Target, a DUF3850 domain-containing protein from an unclassified Caudoviricetes phage: MLTLNIKEKYLLPILDGDKTFEIREKRDRNFHVGQYICLKHTASEVVNHKNVIINTMLIIKIKYITNYAQKPDYVVFSFDKVGDVMTELEEIKHD

Starting binder, a nanobody: QVQLVESGGGLVQAGGSLRLSCAASGFTLRLFSTYWYRQAPGKEREWVAAIEPLGGSTRYADSVKGRFTISRDNAKNTVYLQMNSLKPEDTAVYYCNVKLHRFGKPPEDYWGQGTQVTVSA

Co-folded model of the target and the binder:
Amino acid sequence: MLTLNIKEKYLLPILDGDKTFEIREKRDRNFHVGQYICLKHTASEVVNHKNVIINTMLIIKIKYITNYAQKPDYVVFSFDKVGDVMTELEEIKHD
Amino acid sequence: QVQLVESGGGLVQAGGSLRLSCAASGFTLRLFSTYWYRQAPGKEREWVAAIEPLGGSTRYADSVKGRFTISRDNAKNTVYLQMNSLKPEDTAVYYCNVKLHRFGKPPEDYWGQGTQVTVSA
């Protein structure tokens, strides 16, 4: 499943239901209708005196995609939200 | 260390209102789902309300829908439960809970010590 990083300010309208689309540069990725994508917001936090990474994740499913009137290599896709938003902890690797 | 401290419980007559607080320290509540649970004497602990991380979408048990409101004040790192139109069956110890998912591990639960709510007829 493809994961796309997203800043909090762009994720919030999606969680509110106001924003049902994303604009993305394709790069080496292949976007298509019916694709499941994980939108991931990442933050650093201290939990129980440990440094951890906190991932807030939302699964979306692409409904429609177009590159009309976009910069080269950019696409716009609409989506449905799949399930509830989730928070996951990652331990920070110690070197 | 993660700490959750509930407050605002008390004795209230049926039809009355109370506002519970859950103050967190050692982590940022905004980044996690936060839940209210309650446990009445002789019963199992039951879910009451939830608020999602970041945007704060809310969900409620059918038994409290329309009467209770969960909210979050990110500046105070505190989650609230506004309880209106209280009924004797709302009598319980109310607990604040945060659930954490860890890659490859069972979810962790953090609980407060609870606050007593008593609703008299």

The site combined a helical patch (E8, L11, L12, L15, D16) with strands and adjoining loops, chiefly E45 to H49, I54, T56 and D84 to E91. Numbering is sequential along each chain, not by an antibody scheme. All structures and outcomes here are computational predictions, and none comes from an assay. Each variant was built on the running best, and its mutations were dropped unless described as kept.

## Variant 1

The binder's R30 formed a salt bridge with target E8, L54 lay against target E8, L15, H41 and T56, and H101 shared a backbone hydrogen bond with target L89. The mutations were R to N at position 30, L to R at 54 and H to T at 101. Swapped into the starting design, they impaired predicted binding. No reliable pose emerged, leaving the cause open.

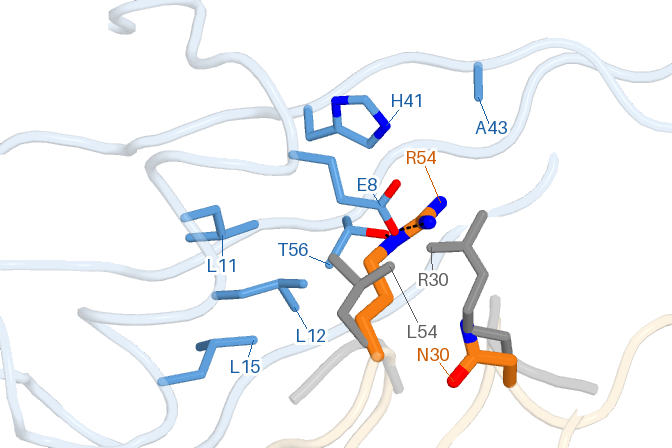
L to R at 54 and R to N at 30 near target E8, L15, H41 and T56, with old side chains gray, new ones orange and target residues blue. These views use one predicted model apiece and draw its polar contacts as dashes; the text goes by what most predictions agree on, which may be fewer bonds.

## Variant 2

Next came G to F at position 26 (CDR1) and F to P at 103 (CDR3). G26 had grazed target V46 to N48, and F103 target E88 and L89. In terms of predicted binding, this was an improvement, and both were kept. F26 rested on target H49 and bonded backbone to backbone with N48, while P103 met target E90. These gains apparently outweighed losses elsewhere, including binder T28's backbone bond to target E45.

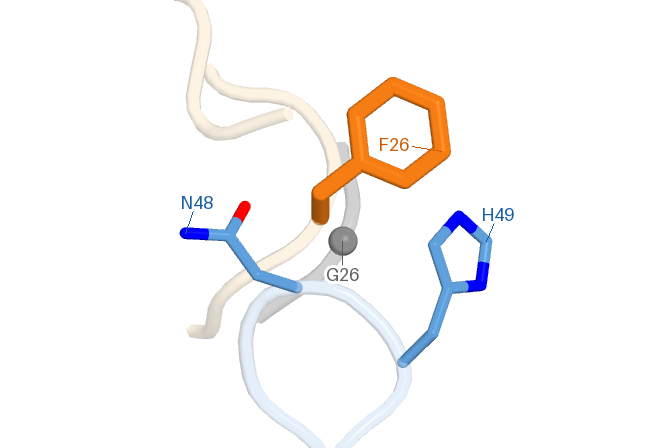
G to F at 26, beside target N48 and H49.

## Variant 3

P to S at position 53 (CDR2) came with P back to F at 103. The prolines had touched target V85 and E90, respectively. The bottom line was poorer predicted binding. S53 hydrogen-bonded to target T87 and F103 met target E88, perhaps a poor trade for proline's rigidity and nonpolar contact. Binder S57 also lost a hydrogen bond to target L15's backbone.

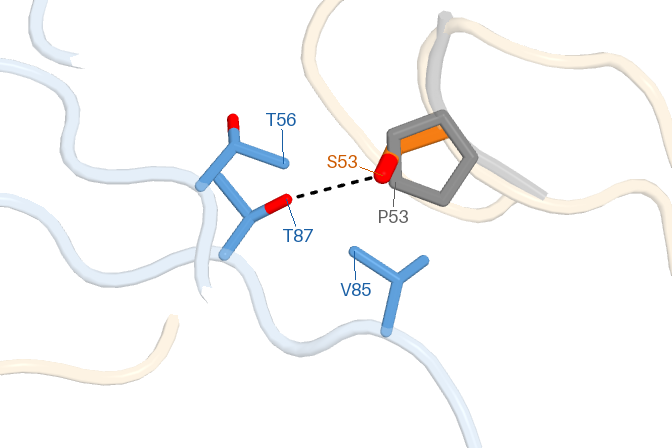
P to S at 53, near target T56, V85 and T87.

## Variant 4

R to Y at position 30 replaced the partner of target E8, and G to T at 55 replaced a glycine skimming target L12, L15 and D16. As for the consequences, modelled binding worsened. T55 reached target L15, and Y30 hydrogen-bonded to E8, but a neutral ring probably could not replace the charge pairing.

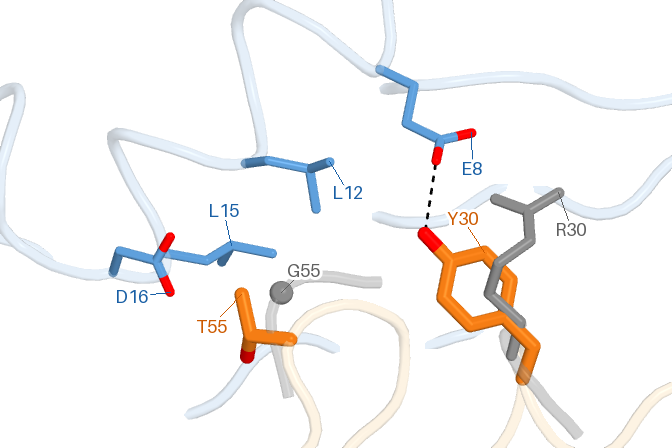
G to T at 55 and R to Y at 30, with target E8, L12, L15 and D16.

## Variant 5

F to V at position 26 and F to H at 32 altered two CDR1 rings, the first on target N48 and H49, the second on target I54 and T87. In silico, affinity declined relative to the running best. V26 lost both its contacts, H32 retained only I54, and binder V2 lost its bond to N48. Less nonpolar surface was a likely cause.

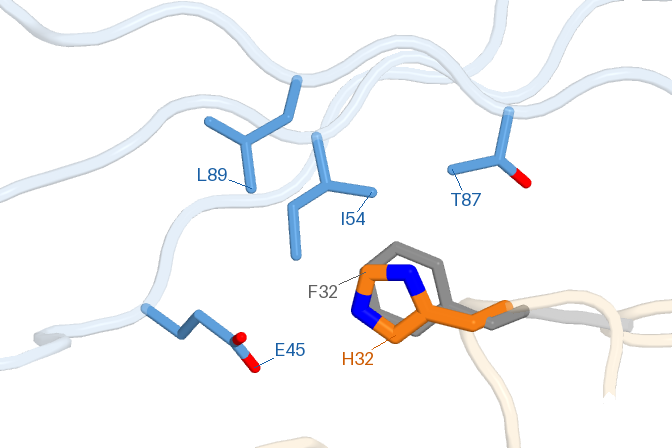
F to H at 32, among target E45, I54, T87 and L89.

## Variant 6

L to V at position 31 shortened a residue that touched target E45 and I54 and made a backbone hydrogen bond with T87. G to F at 55 added a ring by target L15. Following these mutations, predicted binding was greatly reduced. The complex could not be modelled reliably, but lost reach at 31 or crowding at 55 was plausible.

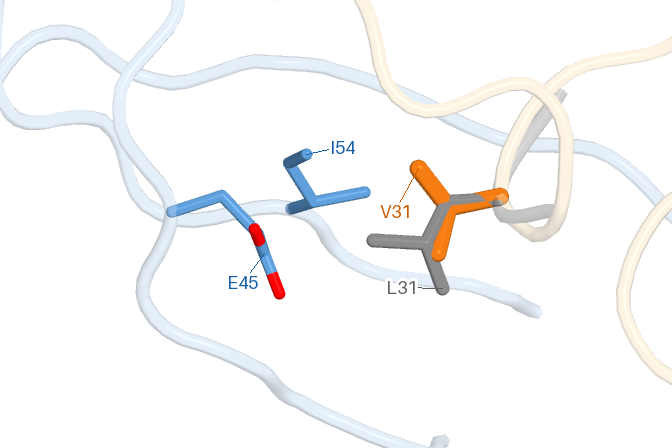
L to V at 31, laid onto the earlier design's pose, with target E45 and I54.

## Variant 7

R to H at position 30 and L to Y at 54 changed two neighbors of target E8, the leucine also touching target L15 and T56. Swapped into the running best, they impaired predicted binding. Y54 hydrogen-bonded to E8 and added target L12, but H30 made no lasting contact. The missing salt bridge may again have mattered.

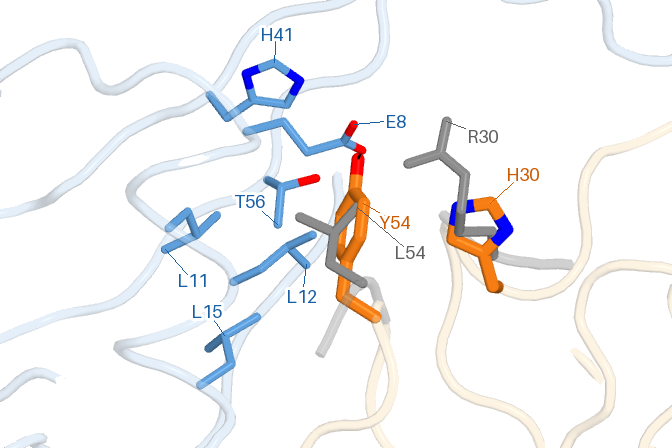
L to Y at 54 and R to H at 30, near target E8, L12, L15 and T56.

## Variant 8

G to D at position 55, by the target's helical patch, accompanied R to K at 59, the salt-bridge partner of target D84. For predicted binding, this was a step backward. K59 preserved the bridge, and D55 touched target L15 and bonded to D16's backbone. An acid may have sat poorly beside leucines and another acid.

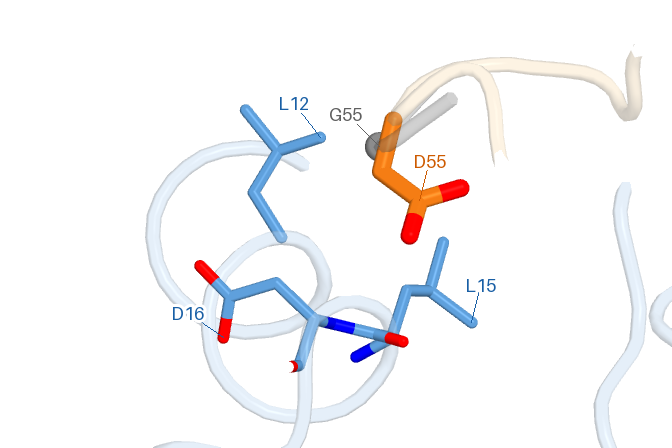
G to D at 55, beside target L12, L15 and D16.

## Variant 9

The mutations were R to K at position 30, opposite target E8, and L to P at 100 (CDR3), which then only brushed target V47 and L89. The bottom line was much poorer predicted binding, with no trustworthy pose. Proline may have distorted CDR3, so lysine could not be judged separately.

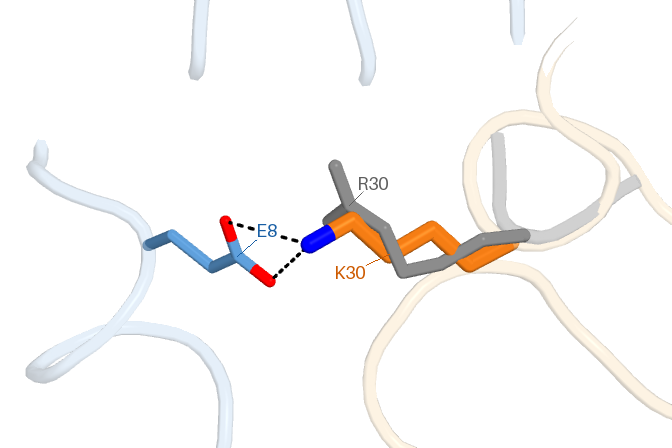
R to K at 30, with target E8.

## Variant 10

H to N at position 101 and P to Y at 103 changed residues contacting target L89 and E90, respectively. Here, predicted binding roughly held, and the running best stayed. N101 retained the L89 backbone bond and added one to target T87, while Y103 touched target E88 and E90 and bonded to L89. Why the extra contacts brought no gain was unclear, though binder S57's bond was lost.

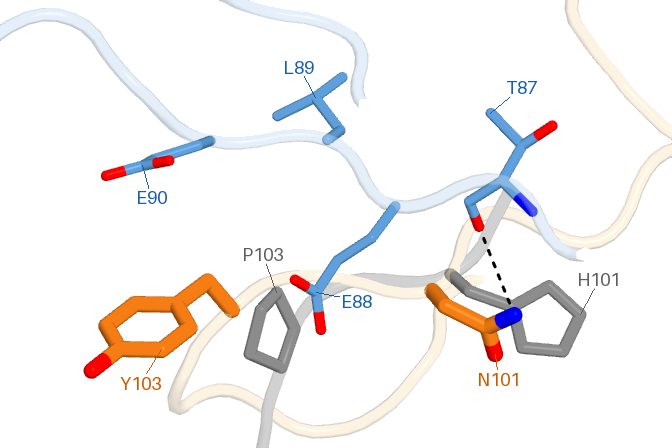
H to N at 101 and P to Y at 103, along target T87 to E90.

## Variant 11

F to R at position 26, against target N48 and H49, was paired with H to N at 101, against target L89. Computed affinity declined. R26 held both contacts and added a hydrogen bond to H49, and N101 again bonded to target T87 and L89. Since N101 had been tolerated in variant 10, suspicion fell on losing the aromatic ring at 26.

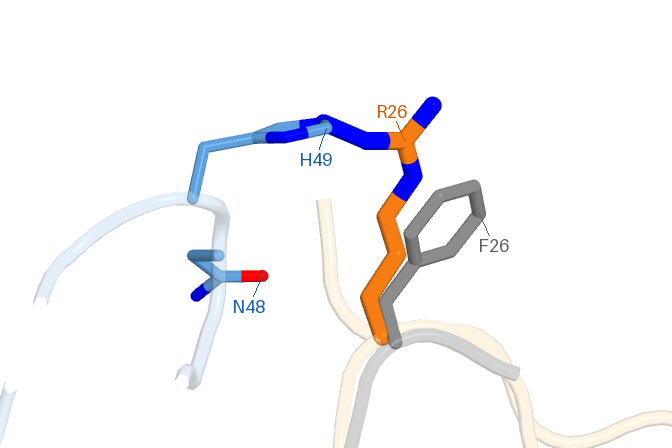
F to R at 26, beside target N48 and H49.

## Variant 12

The same residues, facing the same partners, changed again: F to L at position 26 and H to W at 101. Following this, predicted binding was reduced. W101 made backbone bonds with target T87 and L89. L26 still touched target H49 but lost the N48 bond, suggesting that phenylalanine positioned the loop better.

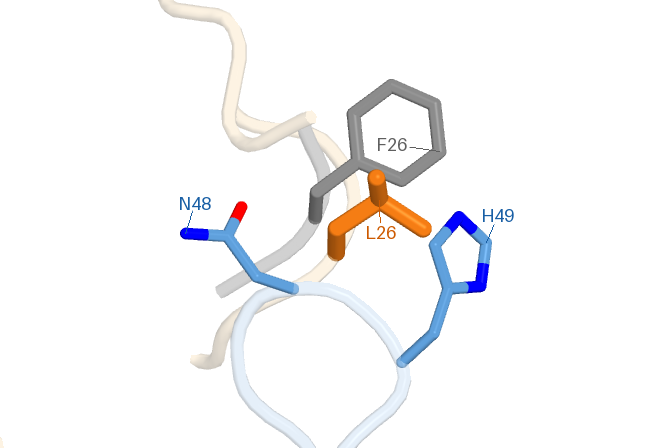
F to L at 26, beside target N48 and H49.

## Variant 13

E to Q at position 52 and P to R at 53 changed two residues on target V85, the glutamate also lying near the like-charged target D84. Swapped in, they severely impaired predicted binding, and no dependable pose remained. A long, charged arginine may not have fitted the compact proline's place.

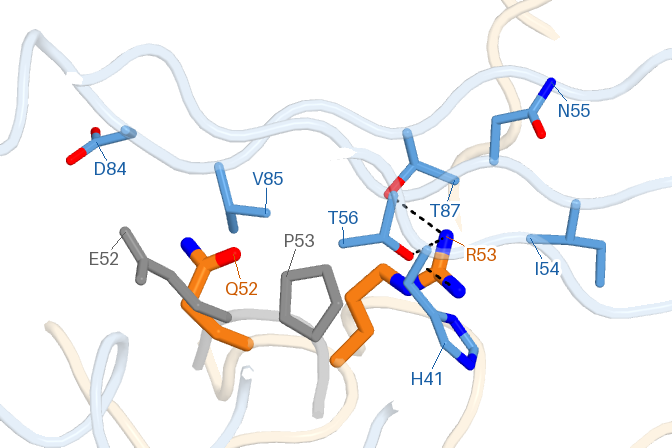
P to R at 53 and E to Q at 52, near target T56, D84, V85 and T87.

## Variant 14

This variant combined F to Y at position 32, E to L at 52 and H to L at 101. The old residues had met target I54 and T87, D84 and V85, and L89, respectively. For predicted binding it was an improvement, and all three were kept.

Y32 hydrogen-bonded to target E45 and reached L89, L52 lay against D84 and V85, and L101 added target E88 while preserving the L89 bond. Binder T28 regained its backbone bond to E45. Both the new hydroxyl and relief from charge repulsion plausibly helped.

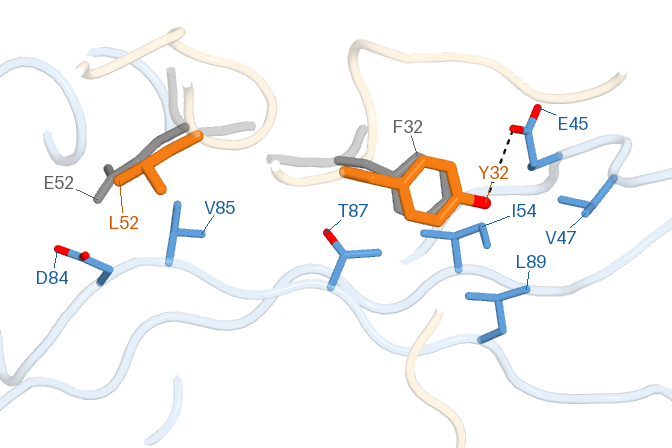
F to Y at 32 and E to L at 52, with target E45, I54, D84, V85, T87 and L89.

## Variant 15

L back to E at position 52 and P to S at 53 altered the pair covering target V85, with L52 also on D84. The bottom line was poorer predicted binding. E52 touched target L15 and V85, while S53 made only glancing contact. This patch seemed to prefer nonpolar partners.

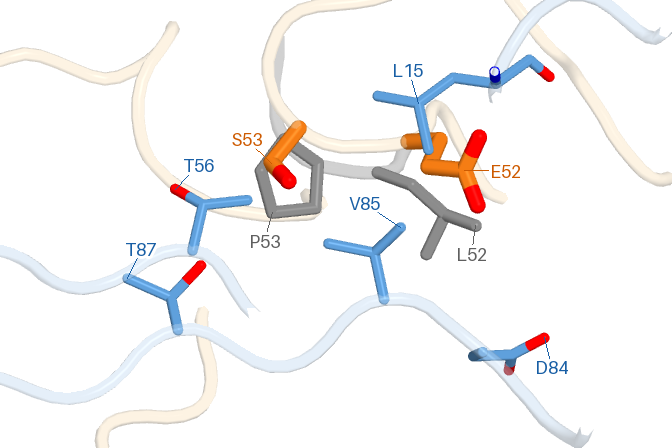
P to S at 53 and L to E at 52, near target L15, D84 and V85.

## Variant 16

The mutations were F to L at position 26 (on target N48 and H49), R to Y at 59 (bridging to target D84) and P to K at 103 (now on target E88). Modelled binding worsened, and the pose shifted. L26 lost steady contact, Y59 moved to target L15, and K103 scarcely reached E88. Losing anchors in both CDR1 and CDR2 may have let the binder slide.

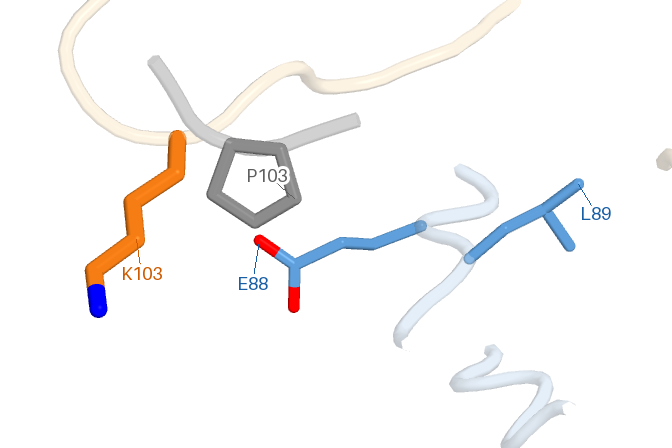
P to K at 103, near target E88 and L89.

## Variant 17

F back to G at position 26 came with T to P at 28 and L to N at 101. F26 had held target N48 and H49, T28 had hydrogen-bonded to target E45, and L101 had met target E88 and L89. In silico, affinity declined steeply. N101 preserved its contacts, but G26 only grazed the target. P28, lacking a hydroxyl and a backbone NH, merely touched E45. The damage probably lay in CDR1.

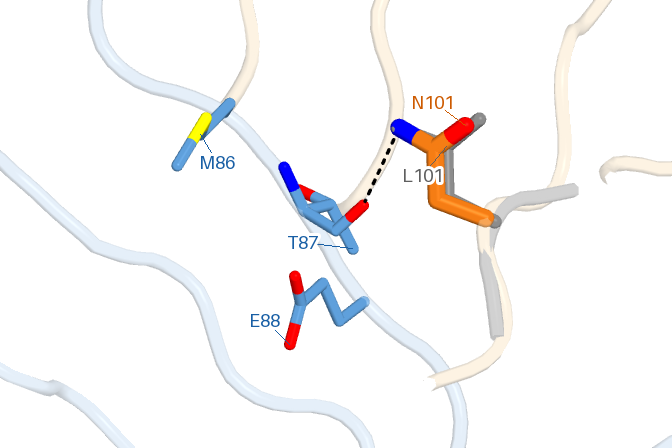
L to N at 101, beside target M86, T87 and E88.

## Variant 18

G to A at position 55 enlarged a residue skimming target L12 and L15, and L to F at 100 enlarged one resting on target L89. Following these mutations, predicted binding was enhanced, and both were kept. A55 settled against L15, and F100 spanned target V47 and L89. Each plausibly filled a nonpolar gap, although binder Y32 lost touch with target I54.

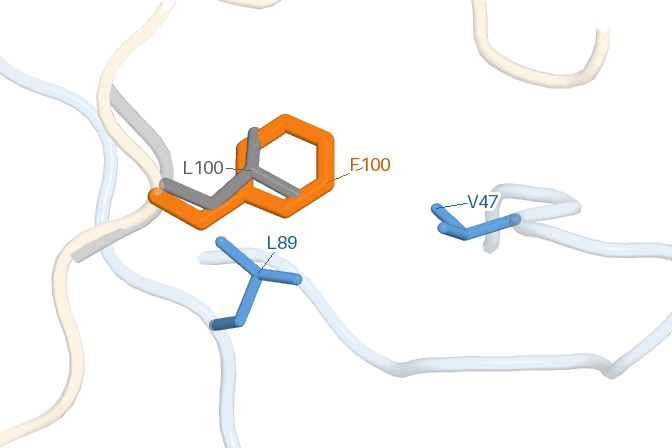
L to F at 100, with target V47 and L89.

## Variant 19

A to L at position 55, on target L15, was paired with L to N at 101, on target E88 and L89. Swapped in, they severely impaired predicted binding, leaving no credible pose. N101 had been accommodated in earlier poses, so crowding at 55 was the likelier cause.

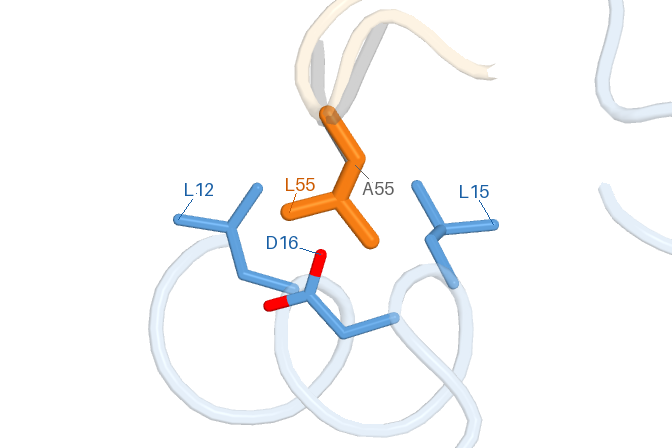
A to L at 55, laid onto the earlier design's pose, with target L12, L15 and D16.

## What the target wants

The overall best was variant 18, with a confidently modelled interface and far better predicted binding than the start: QVQLVESGGGLVQAGGSLRLSCAASFFTLRLYSTYWYRQAPGKEREWVAAILPLAGSTRYADSVKGRFTISRDNAKNTVYLQMNSLKPEDTAVYYCNVKFLRPGKPPEDYWGQGTQVTVSA

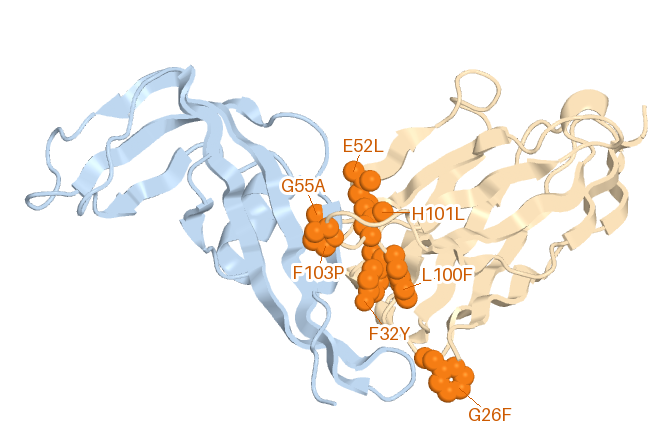
The final complex, with the target pale blue, the binder pale orange and side chains that differ from the start as orange spheres.

Mutations always came in groups, so each position's preference is an inference. In CDR1, the predictions favor phenylalanine at 26 against target H49, threonine at 28 and tyrosine at 32 bonding to target E45, and leucine at 31 on target I54. Arginines at 30 and 59 pair with target E8 and D84.

In CDR2, they favor nonpolar L52 and P53 over target V85, then L54 and a small alanine at 55 against target L15. In CDR3, they favor phenylalanine at 100 across target V47 and L89, with L101 and P103 on target E88, and K105 pairing with target E91. The backbone bond from 101 to target L89 survived several different side chains.

The predictions argue against losing the ring at 26 or either arginine, an acid at 52, polar replacements at 53, anything larger than alanine at 55, and proline at 28 or 100. Extra hydrogen bonds alone did not reliably improve predicted binding.